# Designing an antibody Fv against a Bacillales HU family DNA-binding protein

Target, an HU family DNA-binding protein from Bacillales: MMKTTEVVNAMAEITGGTKKDAKAHFDAFKEVIVGAVTRGEDVELKGLASFVSKEVAQGTARNPQTGEEIVVPAHRKASAKLAKSLRKF

Starting Fv, with VH and VL each numbered sequentially: VH: QVQLVQSGAEVKKPGASVKVSCKGSGYTFTRDDIHWVRQAPGQRLEWIGEIWPIFGSTKYNQKFKGRVTLTVDISASTAYMELSSLRSEDTAVYYCARAKYEDGQWIIDIWGQGTLVTVSS VL: DVVMTQSPLSLPVTPGEPASISCRSSQSLQSSNGNAYVNWYLQKPGQSPQLLIYGGSNRYSGVPDRFSGSGSGTDFTLKISRVEAEDVGVYYCMQSLLYPYTFGQGTKVEIK

The structures and binding effects here are all computed rather than measured, and may be mistaken.

## The VH loops at target Arg39 and the VL loops at target Ala74

The first mutant combines VH D33E, F55Y and K59Q. Originally, VH Asp33 forms a salt bridge with target Arg39, VH Phe55 rests on target Val32, and VH Lys59 pairs with target Glu41. The substitutions make predicted binding much weaker, so the starting design remains the current lead. No reliable pose emerges, perhaps because two salt bridges are disturbed at once.

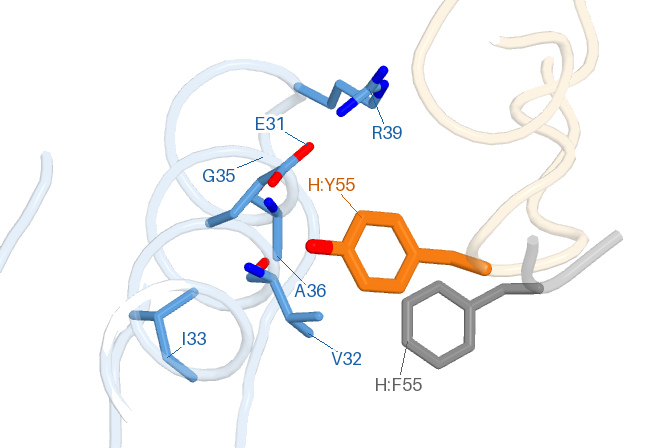
VH F55Y overlaid on the earlier pose near target Val32, with the old side chain gray, the new one orange and the target blue. In every panel, a dashed line is a polar contact in that particular model; only those that persist from model to model count as bonds in the text.

Next, VL L97Y replaces a leucine lying against target Ala74. Its computed effect is about null, and it is not kept. The tyrosine reaches target His75 and Arg76, but hydrogen bonds lost elsewhere may offset that.

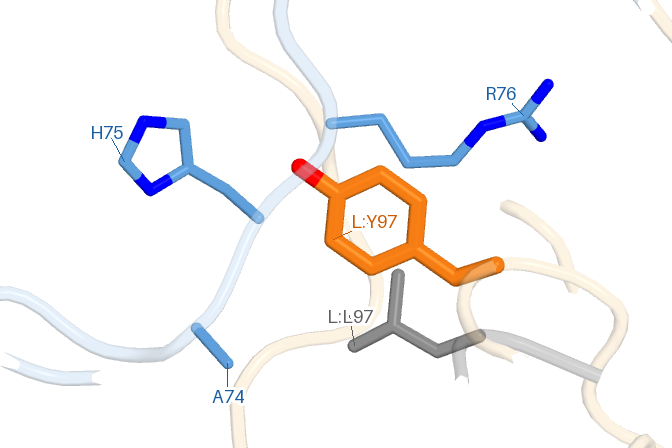
VL L97Y beside target Ala74, His75 and Arg76.

VH R31D and W52D come with VL Q27M and Y99H. VH Arg31 pairs with target Glu31, VH Trp52 covers target Gly35, Ala36, Arg39 and Glu41, and both VL residues only graze the target. Predicted binding strength shrinks sharply, and the mutant is dropped. It has no dependable pose; placing aspartates near target glutamates plausibly adds repulsion to lost packing.

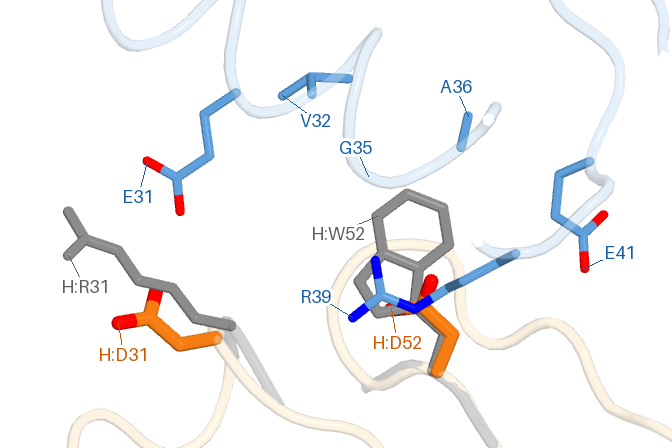
VH W52D and R31D overlaid on the earlier pose near target Glu31, Arg39 and Glu41.

## CDR-L3 at target Glu55 and Arg76, and the neighboring loops

VL Y99R changes a tyrosine that just brushes target Glu55. Modelled affinity improves, making this the current lead. VL Arg99 forms a salt bridge with target Glu55 and a hydrogen bond to the target Arg39 backbone. The new charge pair probably outweighs sitting near the positive target Arg76.

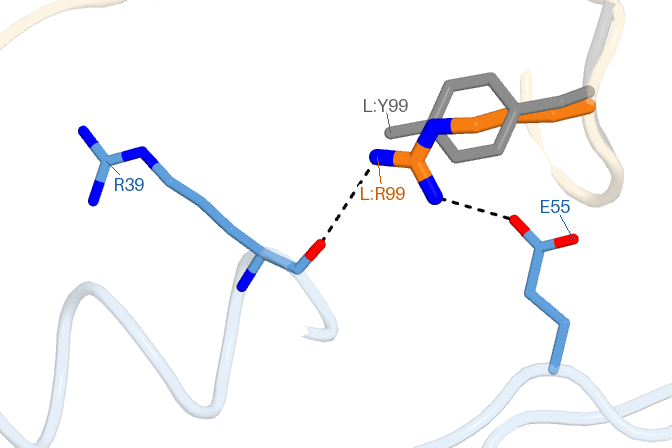
VL Y99R with target Arg39 and Glu55.

On that background come VH E50S and G104Y with VL L97Y. Neither VH residue has a steady contact, while VL Leu97 touches target Ala74 and bonds through its backbone to target Arg76. The trio seems to enhance predicted affinity and becomes the current lead. VL Tyr97 lies against target His75 and Arg76 and adds a hydrogen bond to the latter's backbone, while the new VH residues make no lasting contact. Since L97Y alone was neutral earlier, the credit stays with the combination.

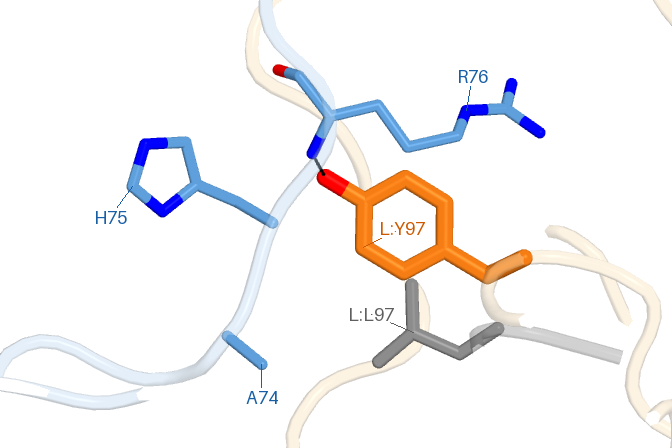
VL L97Y near target Ala74, His75 and Arg76.

The next mutant carries VH D33F, S57D and W106I with VL L98I. VH Asp33 and Trp106 both hold target Arg39, VH Ser57 hydrogen-bonds to target Glu41, and VL Leu98 touches target Glu55, Ala74 and His75. Expected affinity is greatly reduced, and the current lead stands. No convincing pose remains, possibly because target Arg39 loses both a counter-charge and an aromatic neighbor.

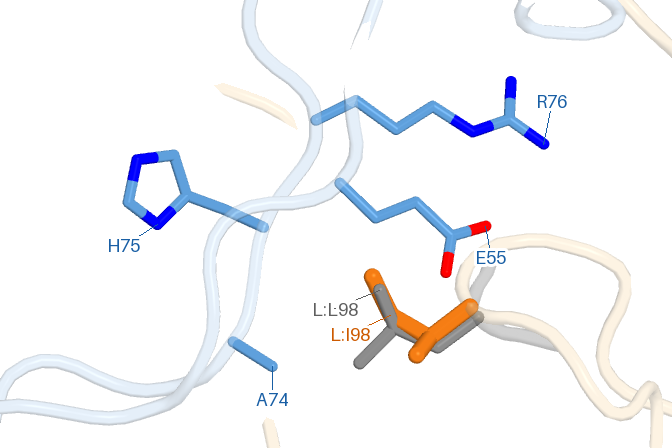
VL L98I among target Glu55, Ala74 and His75.

VH F55I with VL A36I and V38L alters three residues that lack steady contacts in the current lead. It makes predicted binding about the same and is set aside. VH Ile55 only skims target Glu41 and the other two still make no regular contact, which fits the lack of change.

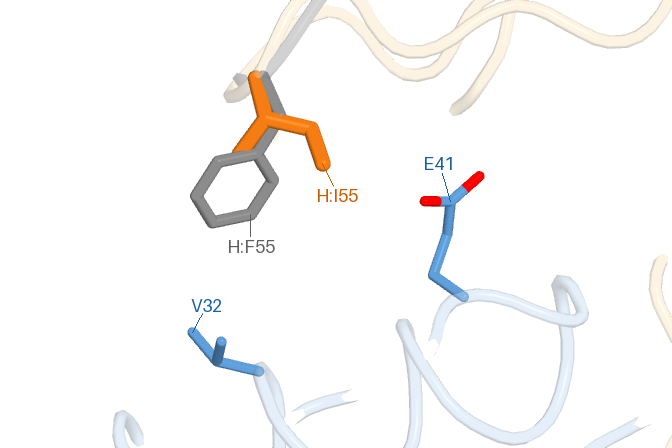
VH F55I with target Val32 and Glu41.

VH P53V joins three reversions: VH Y104G, VL Y97L and VL R99Y. The VH residues have no stable partners, whereas VL Tyr97 meets target His75 and Arg76 and VL Arg99 pairs with target Glu55. The computed effect is unfavorable, so nothing carries forward. Both VL positions keep only their backbone hydrogen bonds, suggesting that the lost salt bridge and packing contribute.

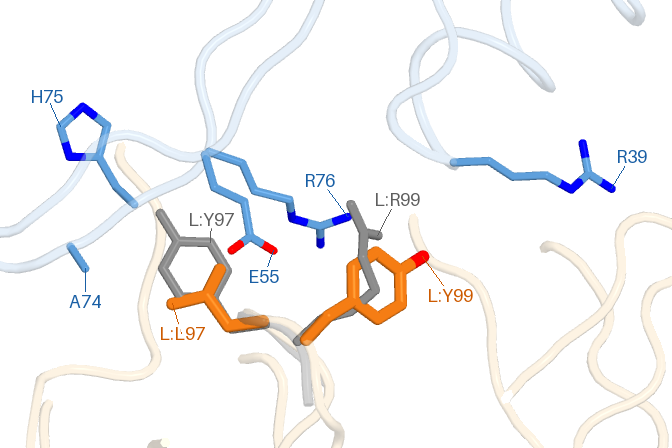
VL Y97L and R99Y near target Glu55, His75 and Arg76.

## VH Trp52 and Asp33 at the target helix, and VL Tyr37 at target Arg76

VH W52N removes the ring spanning target Gly35, Ala36, Arg39 and Glu41. Modelled binding strength shrinks greatly, and the tryptophan stays. VH Asn52 hardly reaches target Arg39 and Glu41, and VH Lys59 loses its salt bridge. A small polar side chain apparently cannot replace a broad ring lying over the helix's small residues.

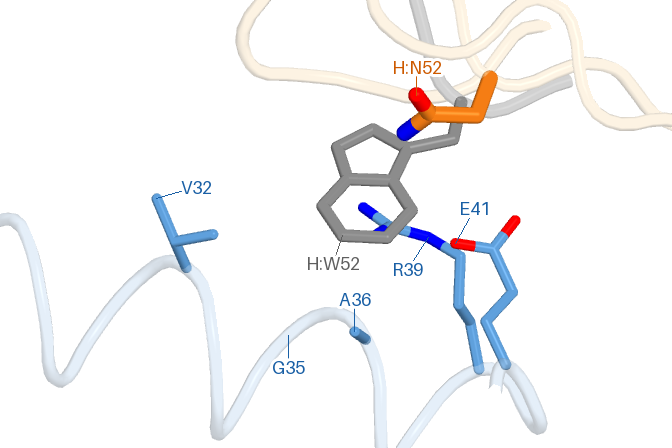
VH W52N beside target Gly35, Ala36, Arg39 and Glu41.

Another mutant pairs VH D33W and Y101L with VL Q27M and Y97Q. VH Asp33 binds target Arg39, VH Tyr101 covers target Val34 and Thr38, and the two VL residues engage target Ala74 through Arg76. Predicted affinity is badly compromised, and the set is discarded. Without a trustworthy pose the cause is uncertain, though the missing salt bridge is a candidate.

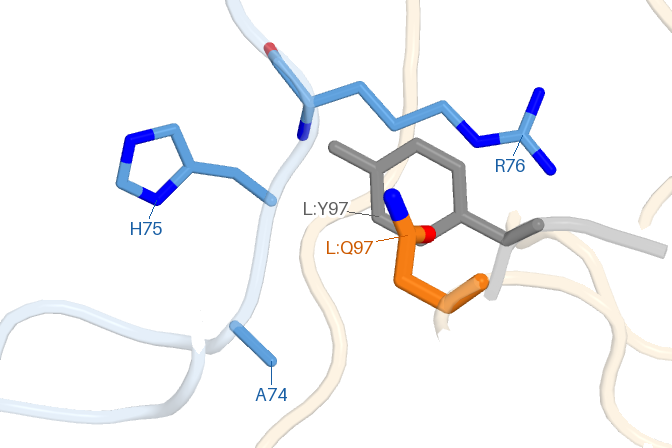
VL Y97Q by target Ala74, His75 and Arg76.

VH D33F is then tried with VL Y37P and Y97W. Here the aspartate pairs with target Arg39, and both tyrosines touch and hydrogen-bond to target Arg76. The set seems to diminish computed affinity severely and is dropped. The Fv cannot be placed reliably; besides the lost charge pair, proline may distort CDR-L1.

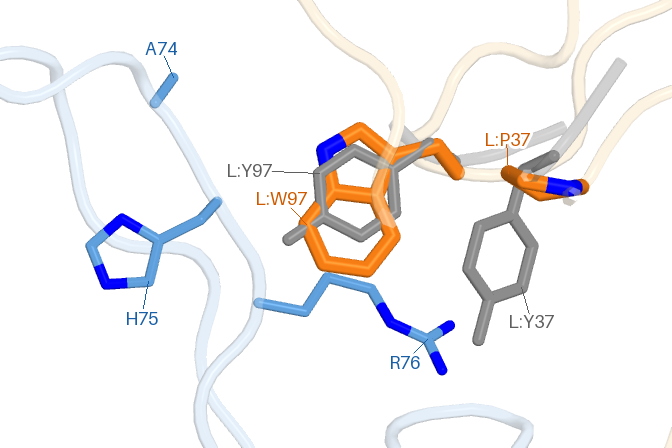
VL Y97W and Y37P near target His75 and Arg76.

VH D33Y with VL Y37P and R99Y replaces partners of target Arg39, Arg76 and Glu55, respectively. Predicted affinity is again far lower, leaving the current lead in place. There is no dependable pose, plausibly because each chain gives up a salt bridge.

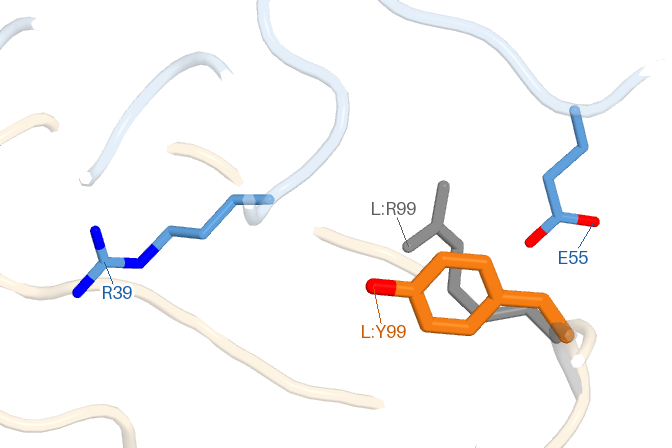
VL R99Y overlaid on the earlier pose with target Arg39 and Glu55.

VH D33Y, W52N and Y101Q change residues that together cover the target helix from Val34 to Arg39. They make expected binding much weaker and are not kept. The model settles on no clear pose, and W52N, damaging by itself, could be explanation enough.

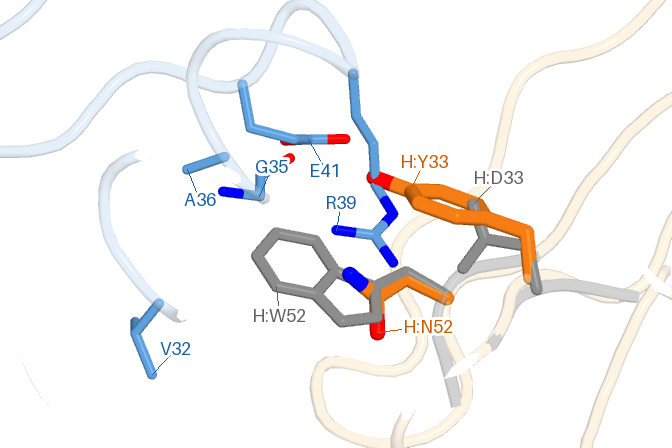
VH W52N and D33Y overlaid on the earlier pose near target Gly35, Ala36 and Arg39.

## VH Tyr101 at target Val34 and Thr38

Next are VH S50E, P53S and Y101L with VL Y97L. VH Ser50 and Pro53 lack steady contacts, VH Tyr101 rests on target Val34 and Thr38, and VL Tyr97 on target His75 and Arg76. The predicted effect is roughly null, so the current lead stays. VH Glu50 pairs with target Arg39, VH Leu101 preserves the tyrosine's packing, and VL Leu97 touches target Ala74 and Arg76. Neither ring looks essential here, although gains could be masking losses.

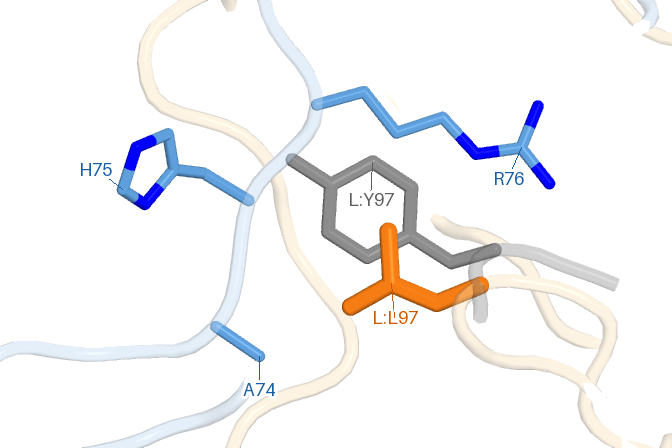
VL Y97L alongside target Ala74, His75 and Arg76.

VH Y101F comes with VL Y37F, Y97I and L98T. The VH tyrosine touches target Val34 and Thr38, both VL tyrosines hydrogen-bond to target Arg76, and VL Leu98 contacts target Glu55, Ala74 and His75. Computed binding strength shrinks, and the mutant is passed over. The hydrogen bonds to target Arg76 disappear, VL Thr98 only grazes target Glu55, and VH Phe101 leaves target Val34. These losses probably add up.

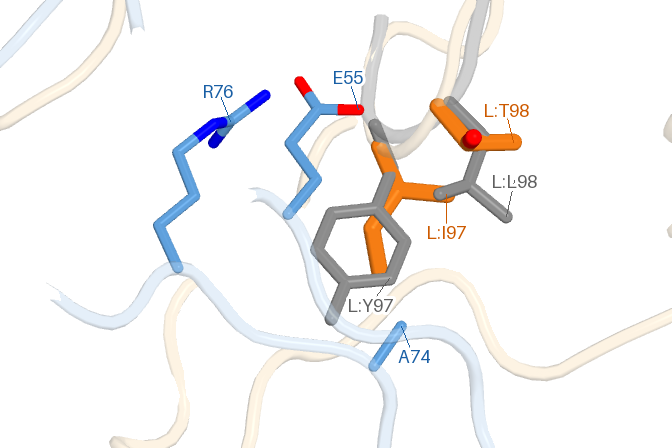
VL Y97I and L98T near target Glu55, Ala74 and Arg76, with the old binder overlaid on the new pose.

VH I34M, F55I and Y101L are combined with VL A36I. Of the old residues, only VH Tyr101 has steady contacts, with target Val34 and Thr38. Predicted affinity improves, and this becomes the current lead. VH Ile55 sits against target Glu41, VH Leu101 keeps target Val34, and VH Ser50 and Ser57 gain hydrogen bonds to target Arg39. All but I34M appeared in neutral mutants, yet VH Met34 has no steady contact and is never tested alone. The loops may settle differently, but the contacts do not identify the cause.

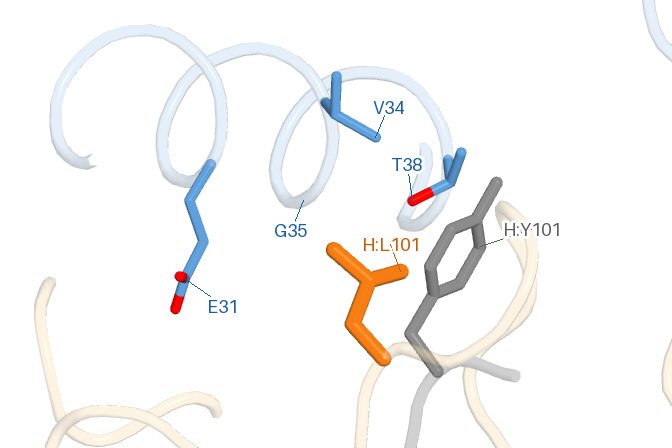
VH Y101L beside target Val34 and Thr38.

## The interface as a whole

That last mutant is the best overall, carrying VH I34M, E50S, F55I, Y101L and G104Y with VL A36I, L97Y and Y99R. It is predicted to bind far better than the start, with moderate confidence in the modelled interface.

Final sequence: VH: QVQLVQSGAEVKKPGASVKVSCKGSGYTFTRDDMHWVRQAPGQRLEWIGSIWPIIGSTKYNQKFKGRVTLTVDISASTAYMELSSLRSEDTAVYYCARAKLEDYQWIIDIWGQGTLVTVSS VL: DVVMTQSPLSLPVTPGEPASISCRSSQSLQSSNGNIYVNWYLQKPGQSPQLLIYGGSNRYSGVPDRFSGSGSGTDFTLKISRVEAEDVGVYYCMQSYLRPYTFGQGTKVEIK

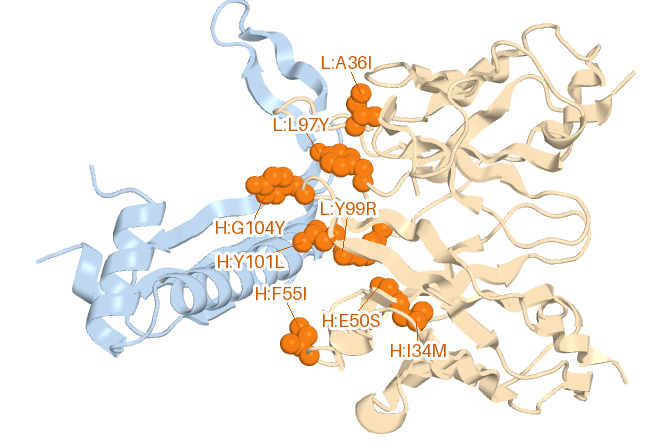
The final complex, with the target pale blue, the binder pale orange and side chains that differ from the start as orange spheres.

The predictions favor a binder that surrounds target Arg39 and covers its helix. The clearest need is a broad ring at VH 52. An aspartate at VH 33 also looks important, as every mutant replacing it fares far worse, though always alongside other substitutions. VH Arg31, Lys59 and Trp106 supply further charge pairs and packing, but are not tested singly. At VH 55 and 101, aliphatic side chains can stand in for aromatic ones.

On VL, the predictions favor arginine at 99 opposite target Glu55, the only gain traced to one substitution. More tentatively, they favor VL Tyr37, Leu98 and tyrosine or leucine at 97 along target Ala74 to Arg76. They argue against small polar residues at VH 52 and, from combined mutants only, against bulky aromatics at VH 33, proline at VL 37, and new acidic side chains facing target Glu31 or Glu41.